Mutations in an antibody Fv modelled against a Bradyrhizobium DUF892 family protein

The target is a DUF892 family protein from Bradyrhizobium: MSRSVELIVEGYVRLNDRDALEGILTHRQDLLRQLVAVTGVDPKQAIAQVSEEITIIEAGLATLVPE

The starting heavy and light chains, each numbered sequentially, are: VH: EVQLLESGPELVRLGASVKVSCKASGYTFTSYPIYWVKQSHGKSLEWIGYISPGDGGTSYNQKFKGKATLTVDKSSSTAFMHLNSLTSEDSAVYYCARQARLGPSLIPLAYWGQGTSVTVSS VL: DIVMTQAAPSVPVTPGESVSISCRSSKSLLIPNGSNYLYWFLQRPGQSPQLLIYRASNRASGVPDRFSGSGSGTAFTLRISKVEAEDVGVYYCMQDLYYPFTFGGGTKLDVK

Computed backbone of the complex, before any changes:
Amino acid sequence: MSRSVELIVEGYVRLNDRDALEGILTHRQDLLRQLVAVTGVDPKQAIAQVSEEITIIEAGLATLVPE
Amino acid sequence: EVQLLESGPELVRLGASVKVSCKASGYTFTSYPIYWVKQSHGKSLEWIGYISPGDGGTSYNQKFKGKATLTVDKSSSTAFMHLNSLTSEDSAVYYCARQARLGPSLIPLAYWGQGTSVTVSS
Amino acid sequence: DIVMTQAAPSVPVTPGESVSISCRSSKSLLIPNGSNYLYWFLQRPGQSPQLLIYRASNRASGVPDRFSGSGSGTAFTLRISKVEAEDVGVYYCMQDLYYPFTFGGGTKLDVK
């Protein structure tokens, strides 16, 4: 899963598509907020994976030319 | 520069409705969610919810479901909050705020409007 | 809902002195990548809130370096060194890890 996100981010970085990267980041932050709210079952692995994906997307955004 | 300009003060009667506007400028309106926050007189802040102007998707604090409705008009770059069935407890200042990128992070509530005072009278 | 607690409702301070403002959350705001989803705002008299610190320790654009944030998990501190008269206002902490986003009750800085 992290490899797929790396490839998607790499593609949008090459396209200089800041809006697409921010869209994916917004989605992943919302998913994180949904996962931390889960009761009864501890989704620790899913939270860790989404947290790593957020790091990858943020690293990609950091490489774009500032506006 | 990023600006959020809210509509002017409202004096409204118990049981009526009010619609507060938040006109955005200085950025691509559809790129960032607009958040709404309530501040009752001299008290702490309460998050109402947000709207994503691109697809119109919303998320609400459960406390405000049924009270507040969030909409957008893309053509005028304006977000709206509709409050229904007003009571004295709805008297407050209402802010709109925008998500922003700060460093590598997306941060809600980074830019704020000036606030709209709503006063509910009997 | 996550409760954000600022135990001190006000703090008197003399210009030039340093002050610390505390915030506690009822659940950890730390995620596995090391980020804390905690923010500090200043609301000066008659103004909208202004973001000071994001993700616990990062200053927002234009915020003087006399403002610093620290802490992790459930306990956080905003430190203001060499307080100036313009720092008067109410300081709020906020979390955005859990829906609904919640604010602390505020700490008024009374600059004398």
């Amino acid at each position: 899963m992290s490899r797929s996100v790396e490839l998607i981010v790499e593609g949008y970085v090459r396209l200089n598509d800041r809006d697409a990267l921010e869209g994916i980041l917004t989605h992943r932050q919302d998913l994180l907020r949904q996962l931390v709210a889960v009761t009864g079952v501890d989704p620790k692995q899913a939270i860790a994976q989404v947290s790593e994906e957020i790091t990858i997307i943020e690293a990609g955004l950091a490489t774009l030319v500032p506006e | 520069e990023v600006q959020l300009l809210e509509s002017g003060p409202e004096l409204v009667r118990l049981g009526a409705s009010v619609k507060v506007s938040c006109k955005a400028s200085g950025y691509t309106f559809t790129s960032y969610p607009i958040y709404w926050v309530k501040q009752s007189h001299g008290k702490s802040l309460e998050w109402i919810g947000y709207i994503s102007p691109g697809d119109g998707g919303t998320s609400y604090n459960q406390k405000f479901k049924g009270k507040a409705t969030l909409t957008v008009d893309k053509s005028s770059s304006t977000a709206f909050m509709h409050l229904n069935s007003l009571t004295s407890e709805d008297s407050a200042v209402y802010y709109c705020a925008r998500q922003a990128r700060l460093g590598p992070s997306l941060i809600p509530l980074a830019y704020w409007g000036q606030g709209t005072s709503v006063t509910v009278s009997s | 809902d996550i409760v954000m607690t600022q135990a001190a409702p006000s703090v008197p301070v003399t210009p030039g002195e340093s002050v610390s403002i505390s915030c506690r959350s009822s659940k950890s705001l730390l995620i596995p990548n090391g980020s804390n989803y905690l923010y500090w705002f200043l609301q000066r008299p008659g103004q909208s809130p202004q973001l000071l610190i994001y993700r616990a320790s990062n200053r927002a654009s234009g915020v003087p370096d006399r403002f610093s944030g620290s802490g992790s998990g459930t306990a956080f501190t905003l430190r203001i060194s060499k307080v100036e008269a313009e720092d008067v206002g109410v300081y709020y902490c906020m979390q955005d890890l859990y829906y609904p986003f919640t604010f602390g009750g505020g700490t008024k800085l009374d600059v004398k």

All structures and binding effects described here are computed, not measured.

1. The first candidate has arginine in place of heavy Pro33, which has no steady target contact, and valine in place of light Ile31, which rests against target Leu32. In the model, the pair renders the binder stickier toward the target. Arg33 forms a salt bridge with target Asp30, despite lying near target Arg33, and Val31 touches target Leu32 and Ser51. The new charge pair plausibly helps, though neither mutation is tested alone. This candidate becomes the parent for subsequent mutations.

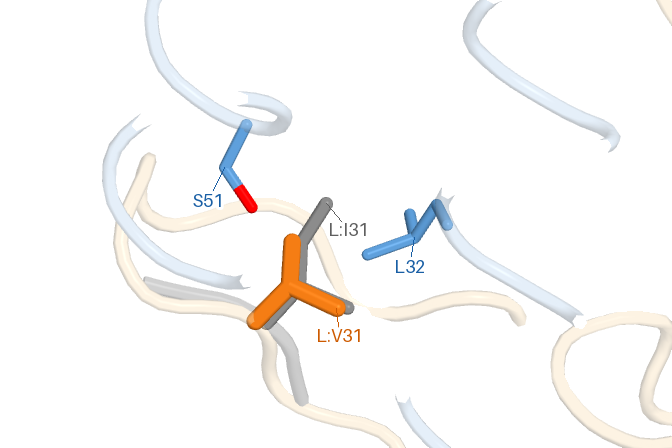
Valine in place of light Ile31, with target Leu32 and Ser51; close-ups show old side chains in gray, new ones in orange and target residues in blue. The close-ups each come from a single predicted structure, whose polar contacts are dashed; the text counts only contacts that most of the models share.

2. Leucine replaces light Asn33, which hydrogen-bonds to target Thr55 and the backbone of target Ser51, and phenylalanine replaces light Tyr37, which contacts target Leu32. The model predicts impaired binding. Phe37 keeps its contact, but Leu33 merely lies against target Glu52 and Thr55, and light Arg55 loses its salt bridge with target Glu58. Leucine's inability to form side-chain hydrogen bonds is a likely cost.

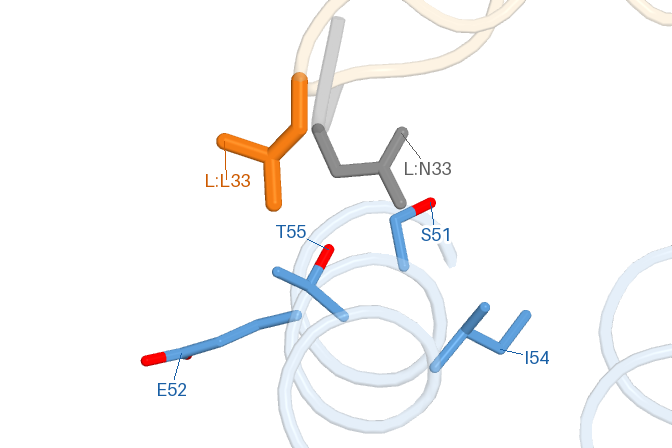
Leucine in place of light Asn33, with target Ser51, Glu52, Ile54 and Thr55.

3. Isoleucine replaces heavy Tyr32, which hydrogen-bonds to target Glu22, and valine replaces heavy Arg33, the partner of target Asp30. The pair is predicted to be affinity-reducing. Ile32 makes no steady contact and Val33 only grazes target Thr26. These nonpolar side chains seem poorly suited to the two acidic partners.

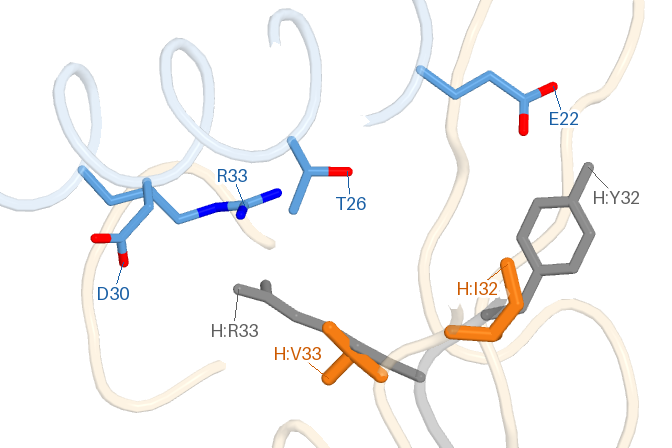
Isoleucine and valine in place of heavy Tyr32 and Arg33, with target Glu22, Thr26, Asp30 and Arg33.

4. Glutamine replaces heavy Arg101, and tryptophan replaces light Asp96. The original residues form salt bridges with target Glu22 and Arg33, respectively. Compared with the parent, predicted binding is far worse. Gln101 still touches target Glu22 and Leu61, and Trp96 lies against target Arg33 with its backbone hydrogen bond intact. Both salt bridges are gone, however, suggesting that contact alone cannot replace complementary charge.

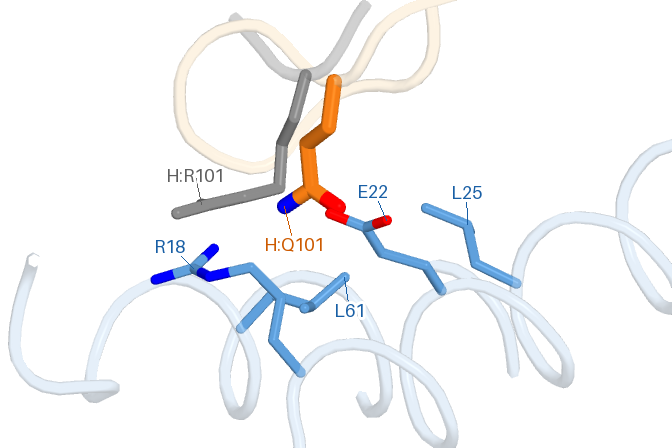
Glutamine in place of heavy Arg101, with target Arg18, Glu22, Leu25 and Leu61.

5. Histidine replaces heavy Arg101, which pairs with target Glu22 and touches Leu61, and isoleucine replaces light Pro32, which sits against target Ile47 and Ala48. Binding is expected to decrease sharply. The model cannot place the binder reliably, so no contacts explain the result. Histidine's shorter, mostly neutral side chain or the loss of proline's rigidity could contribute.

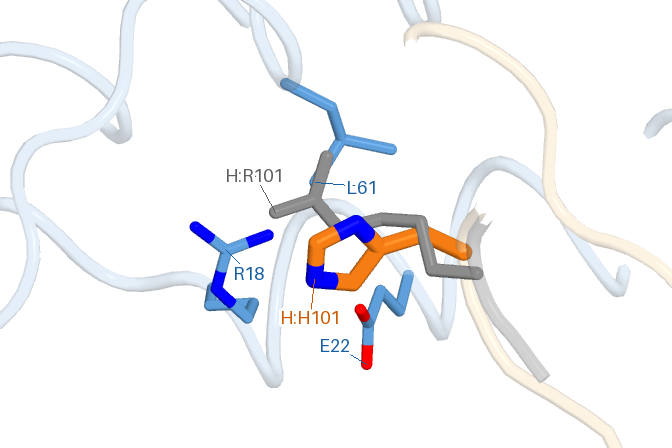
Histidine in place of heavy Arg101, with target Arg18, Glu22 and Leu61.

6. Asparagine replaces heavy Asp55, and tyrosine replaces light Ser35. Neither original residue contacts the target steadily. The modelled binder becomes stickier. Tyr35 lies against target Glu58 and hydrogen-bonds to it, plausibly because tyrosine carries its hydroxyl farther than serine. Asn55 makes no steady contact, although removing a negative charge could help near this acidic surface. The candidate becomes the parent.

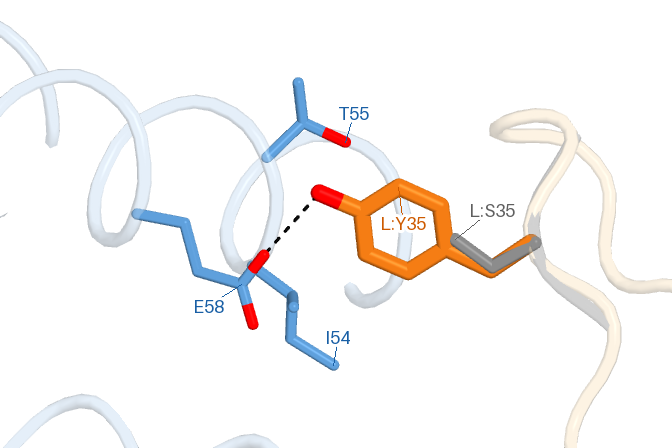
Tyrosine in place of light Ser35, with target Ile54, Thr55 and Glu58.

7. Aspartate replaces heavy Ser105, which hydrogen-bonds to target Glu58, and serine replaces light Phe101, which contacts target Arg33. The model predicts severely impaired binding. Ser101 has no steady contact, while Asp105 sets a negative charge beside Glu58. Trading a hydrogen bond for repulsion probably contributes.

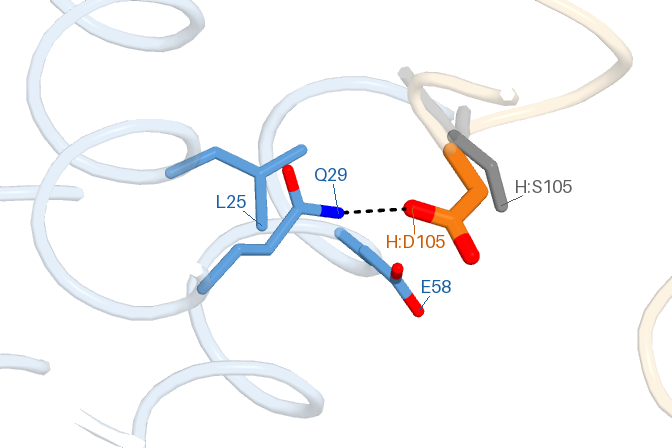
Aspartate in place of heavy Ser105, with target Leu25, Gln29 and Glu58.

8. Proline returns in place of heavy Arg33, and serine in place of light Tyr35, at the positions engaging target Asp30 and Glu58. The predicted effect is strongly affinity-reducing. Neither restored residue makes steady contact. Light Arg55 and Tyr99 regain hydrogen bonds to target Gln29 and Asp30, apparently without compensating. The result supports Arg33 and Tyr35 jointly but does not separate them.

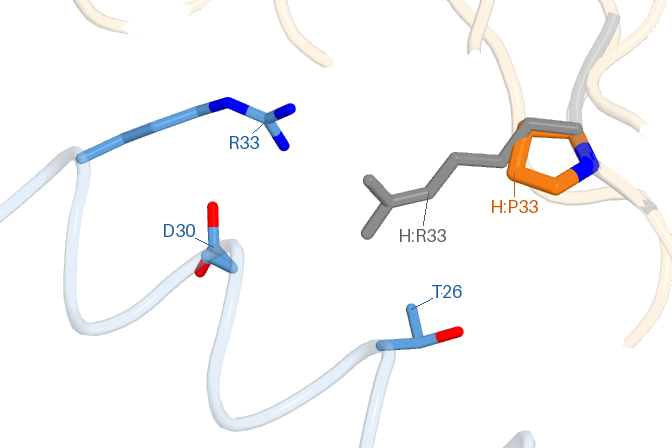
Proline in place of heavy Arg33, with target Thr26, Asp30 and Arg33.

9. Glutamine replaces light Asn33, the hydrogen-bond partner of target Ser51 and Thr55, and phenylalanine replaces light Tyr99, which rests on target Arg33. Against the parent, modelled binding is much worse. Phe99 keeps that contact. Gln33 touches target Ser51, Glu52 and Thr55 but makes neither hydrogen bond, suggesting that an amide needs the right reach here.

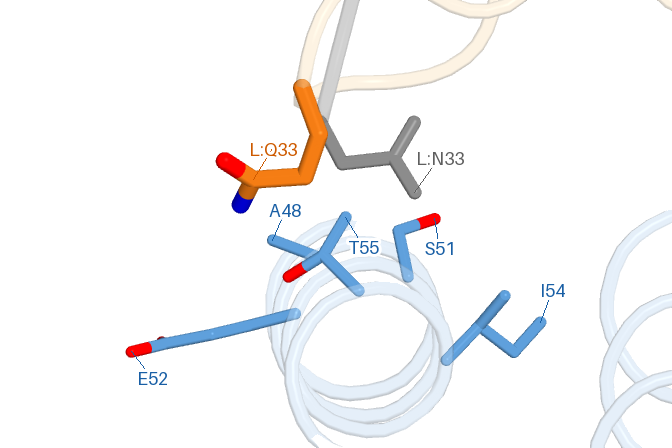
Glutamine in place of light Asn33, with target Ala48, Ser51, Glu52, Ile54 and Thr55.

10. Asparagine replaces heavy Gln99, which brushes target Thr26, and lysine replaces heavy Arg101, which pairs with target Glu22 and lies against Arg18. Binding is expected to fall. Asn99 has no steady contact, but Lys101 forms salt bridges with target Glu22 and Glu67, so positive charge alone seems insufficient. Heavy Leu106 also loses its Glu22 contact and its backbone hydrogen bond to target Gln29, hinting at a shifted loop.

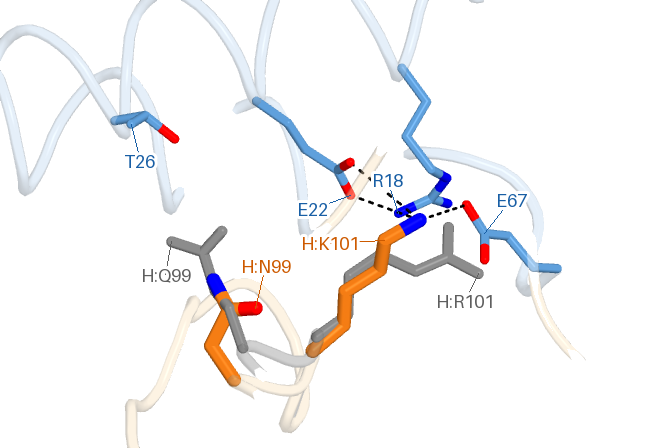
Asparagine and lysine in place of heavy Gln99 and Arg101, with target Arg18, Glu22, Thr26 and Glu67.

11. Glutamine replaces heavy Arg33, which pairs with target Asp30, and alanine replaces light Val31, which contacts target Leu32 and Ser51. These mutations leave the modelled binder less sticky. Gln33 only skims target Thr26, and Ala31 hardly reaches Ser51. The lost charge pair and reduced nonpolar contact may both matter.

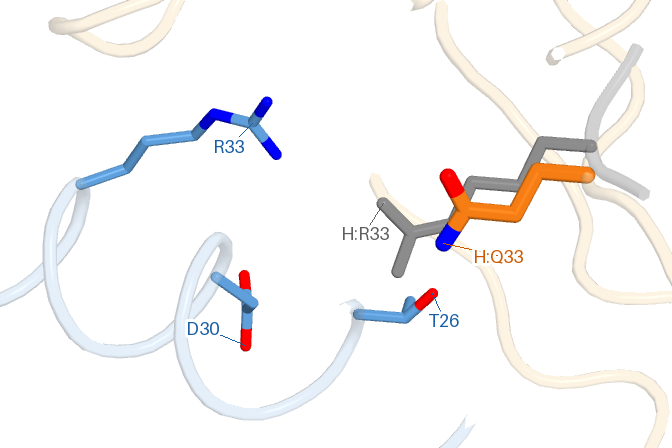
Glutamine in place of heavy Arg33, with target Thr26, Asp30 and Arg33.

12. Serine replaces heavy Tyr32, now only lightly touching target Glu22, and asparagine replaces heavy Arg33 opposite target Asp30. The prediction is impaired binding. Ser32 makes no steady contact and Asn33 just brushes target Thr26. Like valine, proline and glutamine, asparagine cannot form the Asp30 salt bridge, a plausible common cause.

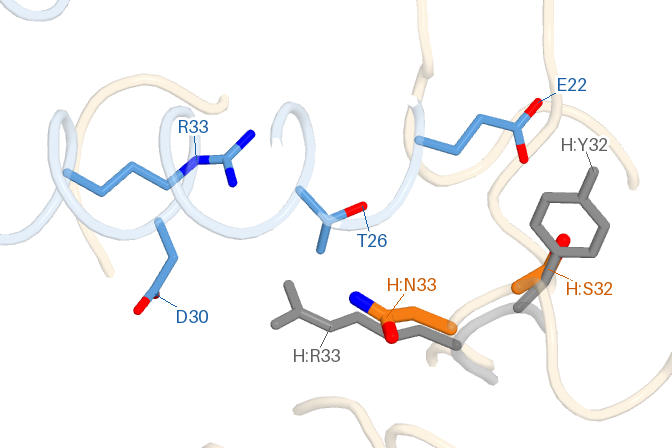
Serine and asparagine in place of heavy Tyr32 and Arg33, with target Glu22, Thr26, Asp30 and Arg33.

13. Glycine replaces heavy Ala100, which has no steady target contact, and isoleucine replaces light Phe101, which touches target Arg33. The combination is computed to be affinity-enhancing. Neither new residue contacts the target steadily, so the contacts do not explain the gain. The Phe101 contact appears dispensable, which points toward heavy Asp105 as the larger problem in candidate 7. This candidate becomes the parent.

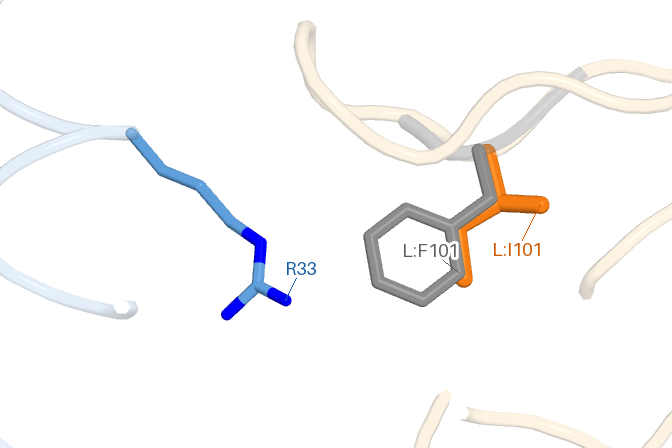
Isoleucine in place of light Phe101, with target Arg33.

14. Tyrosine replaces heavy Pro104, which contacts target Glu58, Leu61 and Ala62. Asparagine replaces heavy Leu106, which contacts target Glu22 and Leu25 and hydrogen-bonds through its backbone to Gln29. Predicted binding is worse than the parent's. Tyr104 loses Glu58, while Asn106 exchanges the Gln29 bond for bonds to target Thr26 and the Glu22 backbone. Proline's shape or leucine's nonpolar fit against Leu25 may be worth more than these new bonds.

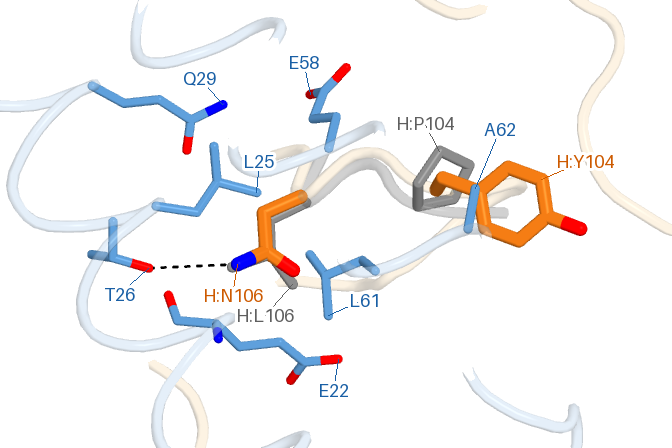
Tyrosine and asparagine in place of heavy Pro104 and Leu106, with target Glu22, Leu25, Thr26, Gln29, Glu58, Leu61 and Ala62.

15. Histidine replaces light Asn33, and asparagine replaces light Tyr35. The original pair hydrogen-bonds to target Ser51, Thr55 and Glu58. Binding is expected to drop steeply. His33 touches target Ser51 and Glu52, and Asn35 scarcely reaches Thr55. Both are polar, yet neither preserves the hydrogen bonds, probably because their geometry differs.

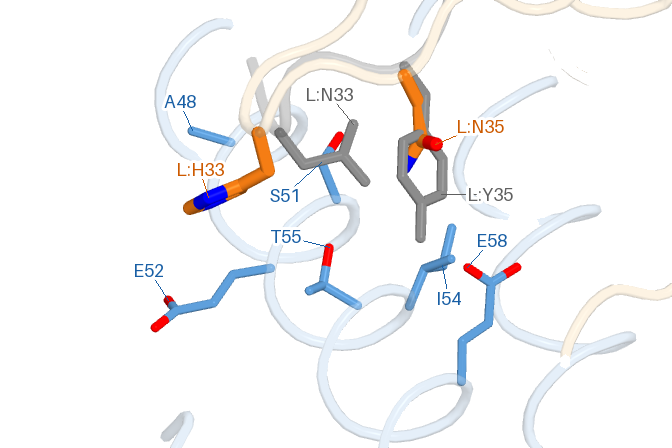
Histidine and asparagine in place of light Asn33 and Tyr35, with target Ala48, Ser51, Glu52, Ile54, Thr55 and Glu58.

16. Isoleucine replaces light Asn33, which bonds to target Ser51 and Thr55, and aspartate replaces light Tyr35, which bonds to target Glu58. The binder is predicted to be far less sticky. Ile33 rests against target Ser51 and Glu52 without hydrogen bonding, and Asp35 brings a like charge near Glu58. Repulsion may compound the lost bonds.

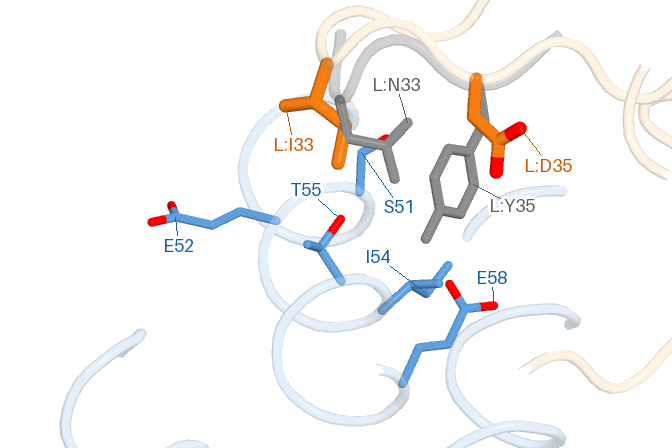
Isoleucine and aspartate in place of light Asn33 and Tyr35, with target Ser51, Glu52, Ile54, Thr55 and Glu58.

17. Leucine replaces heavy Tyr32, which grazes target Glu22, and phenylalanine replaces heavy Leu106, which engages target Glu22, Leu25 and Gln29. The model predicts essentially unaltered binding. Leu32 makes no steady contact and Phe106 keeps only Glu22, while heavy Arg101 shifts its packing from target Arg18 to Glu22. Both positions may tolerate these nonpolar residues, unless their effects cancel. The parent is retained.

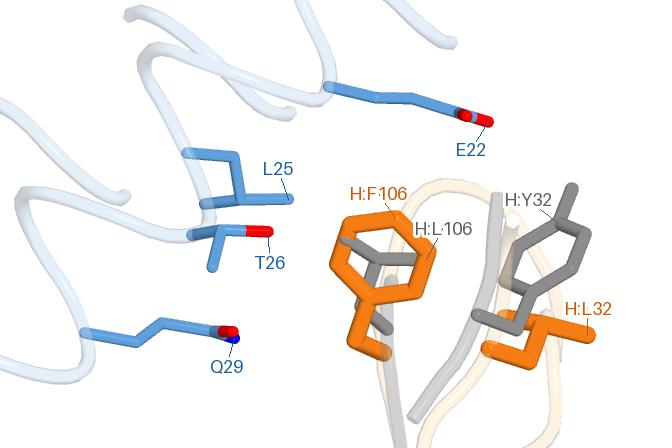
Leucine and phenylalanine in place of heavy Tyr32 and Leu106, with target Glu22, Leu25, Thr26 and Gln29.

18. Phenylalanine again replaces heavy Leu106, beside target Glu22, Leu25 and Gln29, and serine replaces light Asn33, the partner of target Ser51 and Thr55. The pair is predicted to be markedly affinity-reducing. Phe106 retains Glu22 and the Gln29 backbone bond, whereas Ser33 touches Ser51 without either hydrogen bond. Since Phe106 is tolerated in candidate 17, the shortened side chain at light position 33 is the likelier cause.

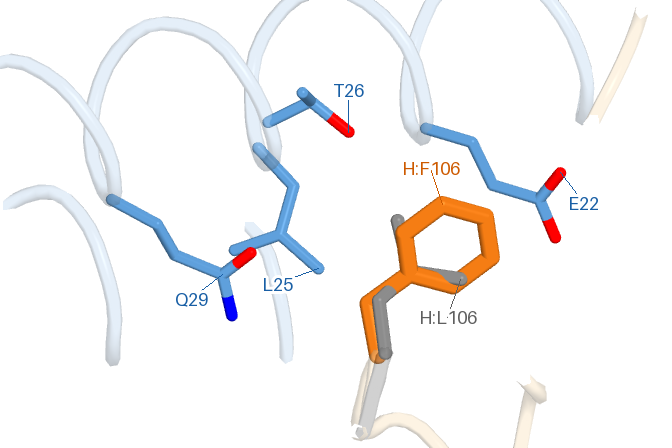
Phenylalanine in place of heavy Leu106, with target Glu22, Leu25, Thr26 and Gln29.

Candidate 13 is the best design overall, with a confidently modelled interface and far better predicted binding than the starting Fv. It carries heavy Arg33, Asn55 and Gly100 and light Val31, Tyr35 and Ile101: VH: EVQLLESGPELVRLGASVKVSCKASGYTFTSYRIYWVKQSHGKSLEWIGYISPGNGGTSYNQKFKGKATLTVDKSSSTAFMHLNSLTSEDSAVYYCARQGRLGPSLIPLAYWGQGTSVTVSS VL: DIVMTQAAPSVPVTPGESVSISCRSSKSLLVPNGYNYLYWFLQRPGQSPQLLIYRASNRASGVPDRFSGSGSGTAFTLRISKVEAEDVGVYYCMQDLYYPITFGGGTKLDVK

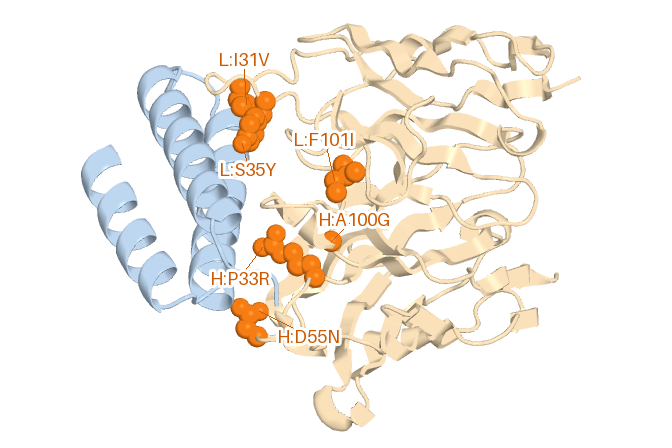
The final complex, with the target in pale blue, the binder in pale orange and side chains that differ from the start as orange spheres.

The predictions favor complementary charges on this helical surface: arginine at heavy 33 for target Asp30, arginine at heavy 101 for target Glu22 and Glu67, and aspartate at light 96 for target Arg33. They also favor hydrogen-bonding groups of the right reach. Light Asn33 bonds to target Ser51 and Thr55, as none of its five replacements does, while light Tyr35 and heavy Ser105 bond to target Glu58 alongside a salt bridge from light Arg55.

Nonpolar contacts complete the modelled interface. Heavy Pro104 and Leu106 cover target Leu61, Ala62 and Leu25, while light Val31, Pro32, Tyr37, Leu97 and Tyr98 cover target Leu32, Val36, Ile47 and Ala48. Heavy position 32 and light position 101 appear to need no direct contact. The predictions disfavor acidic residues beside target Glu58, neutral replacements for the salt-bridging residues, and any tested change to light Asn33. Because every candidate pairs two mutations, these preferences for single positions remain inferences.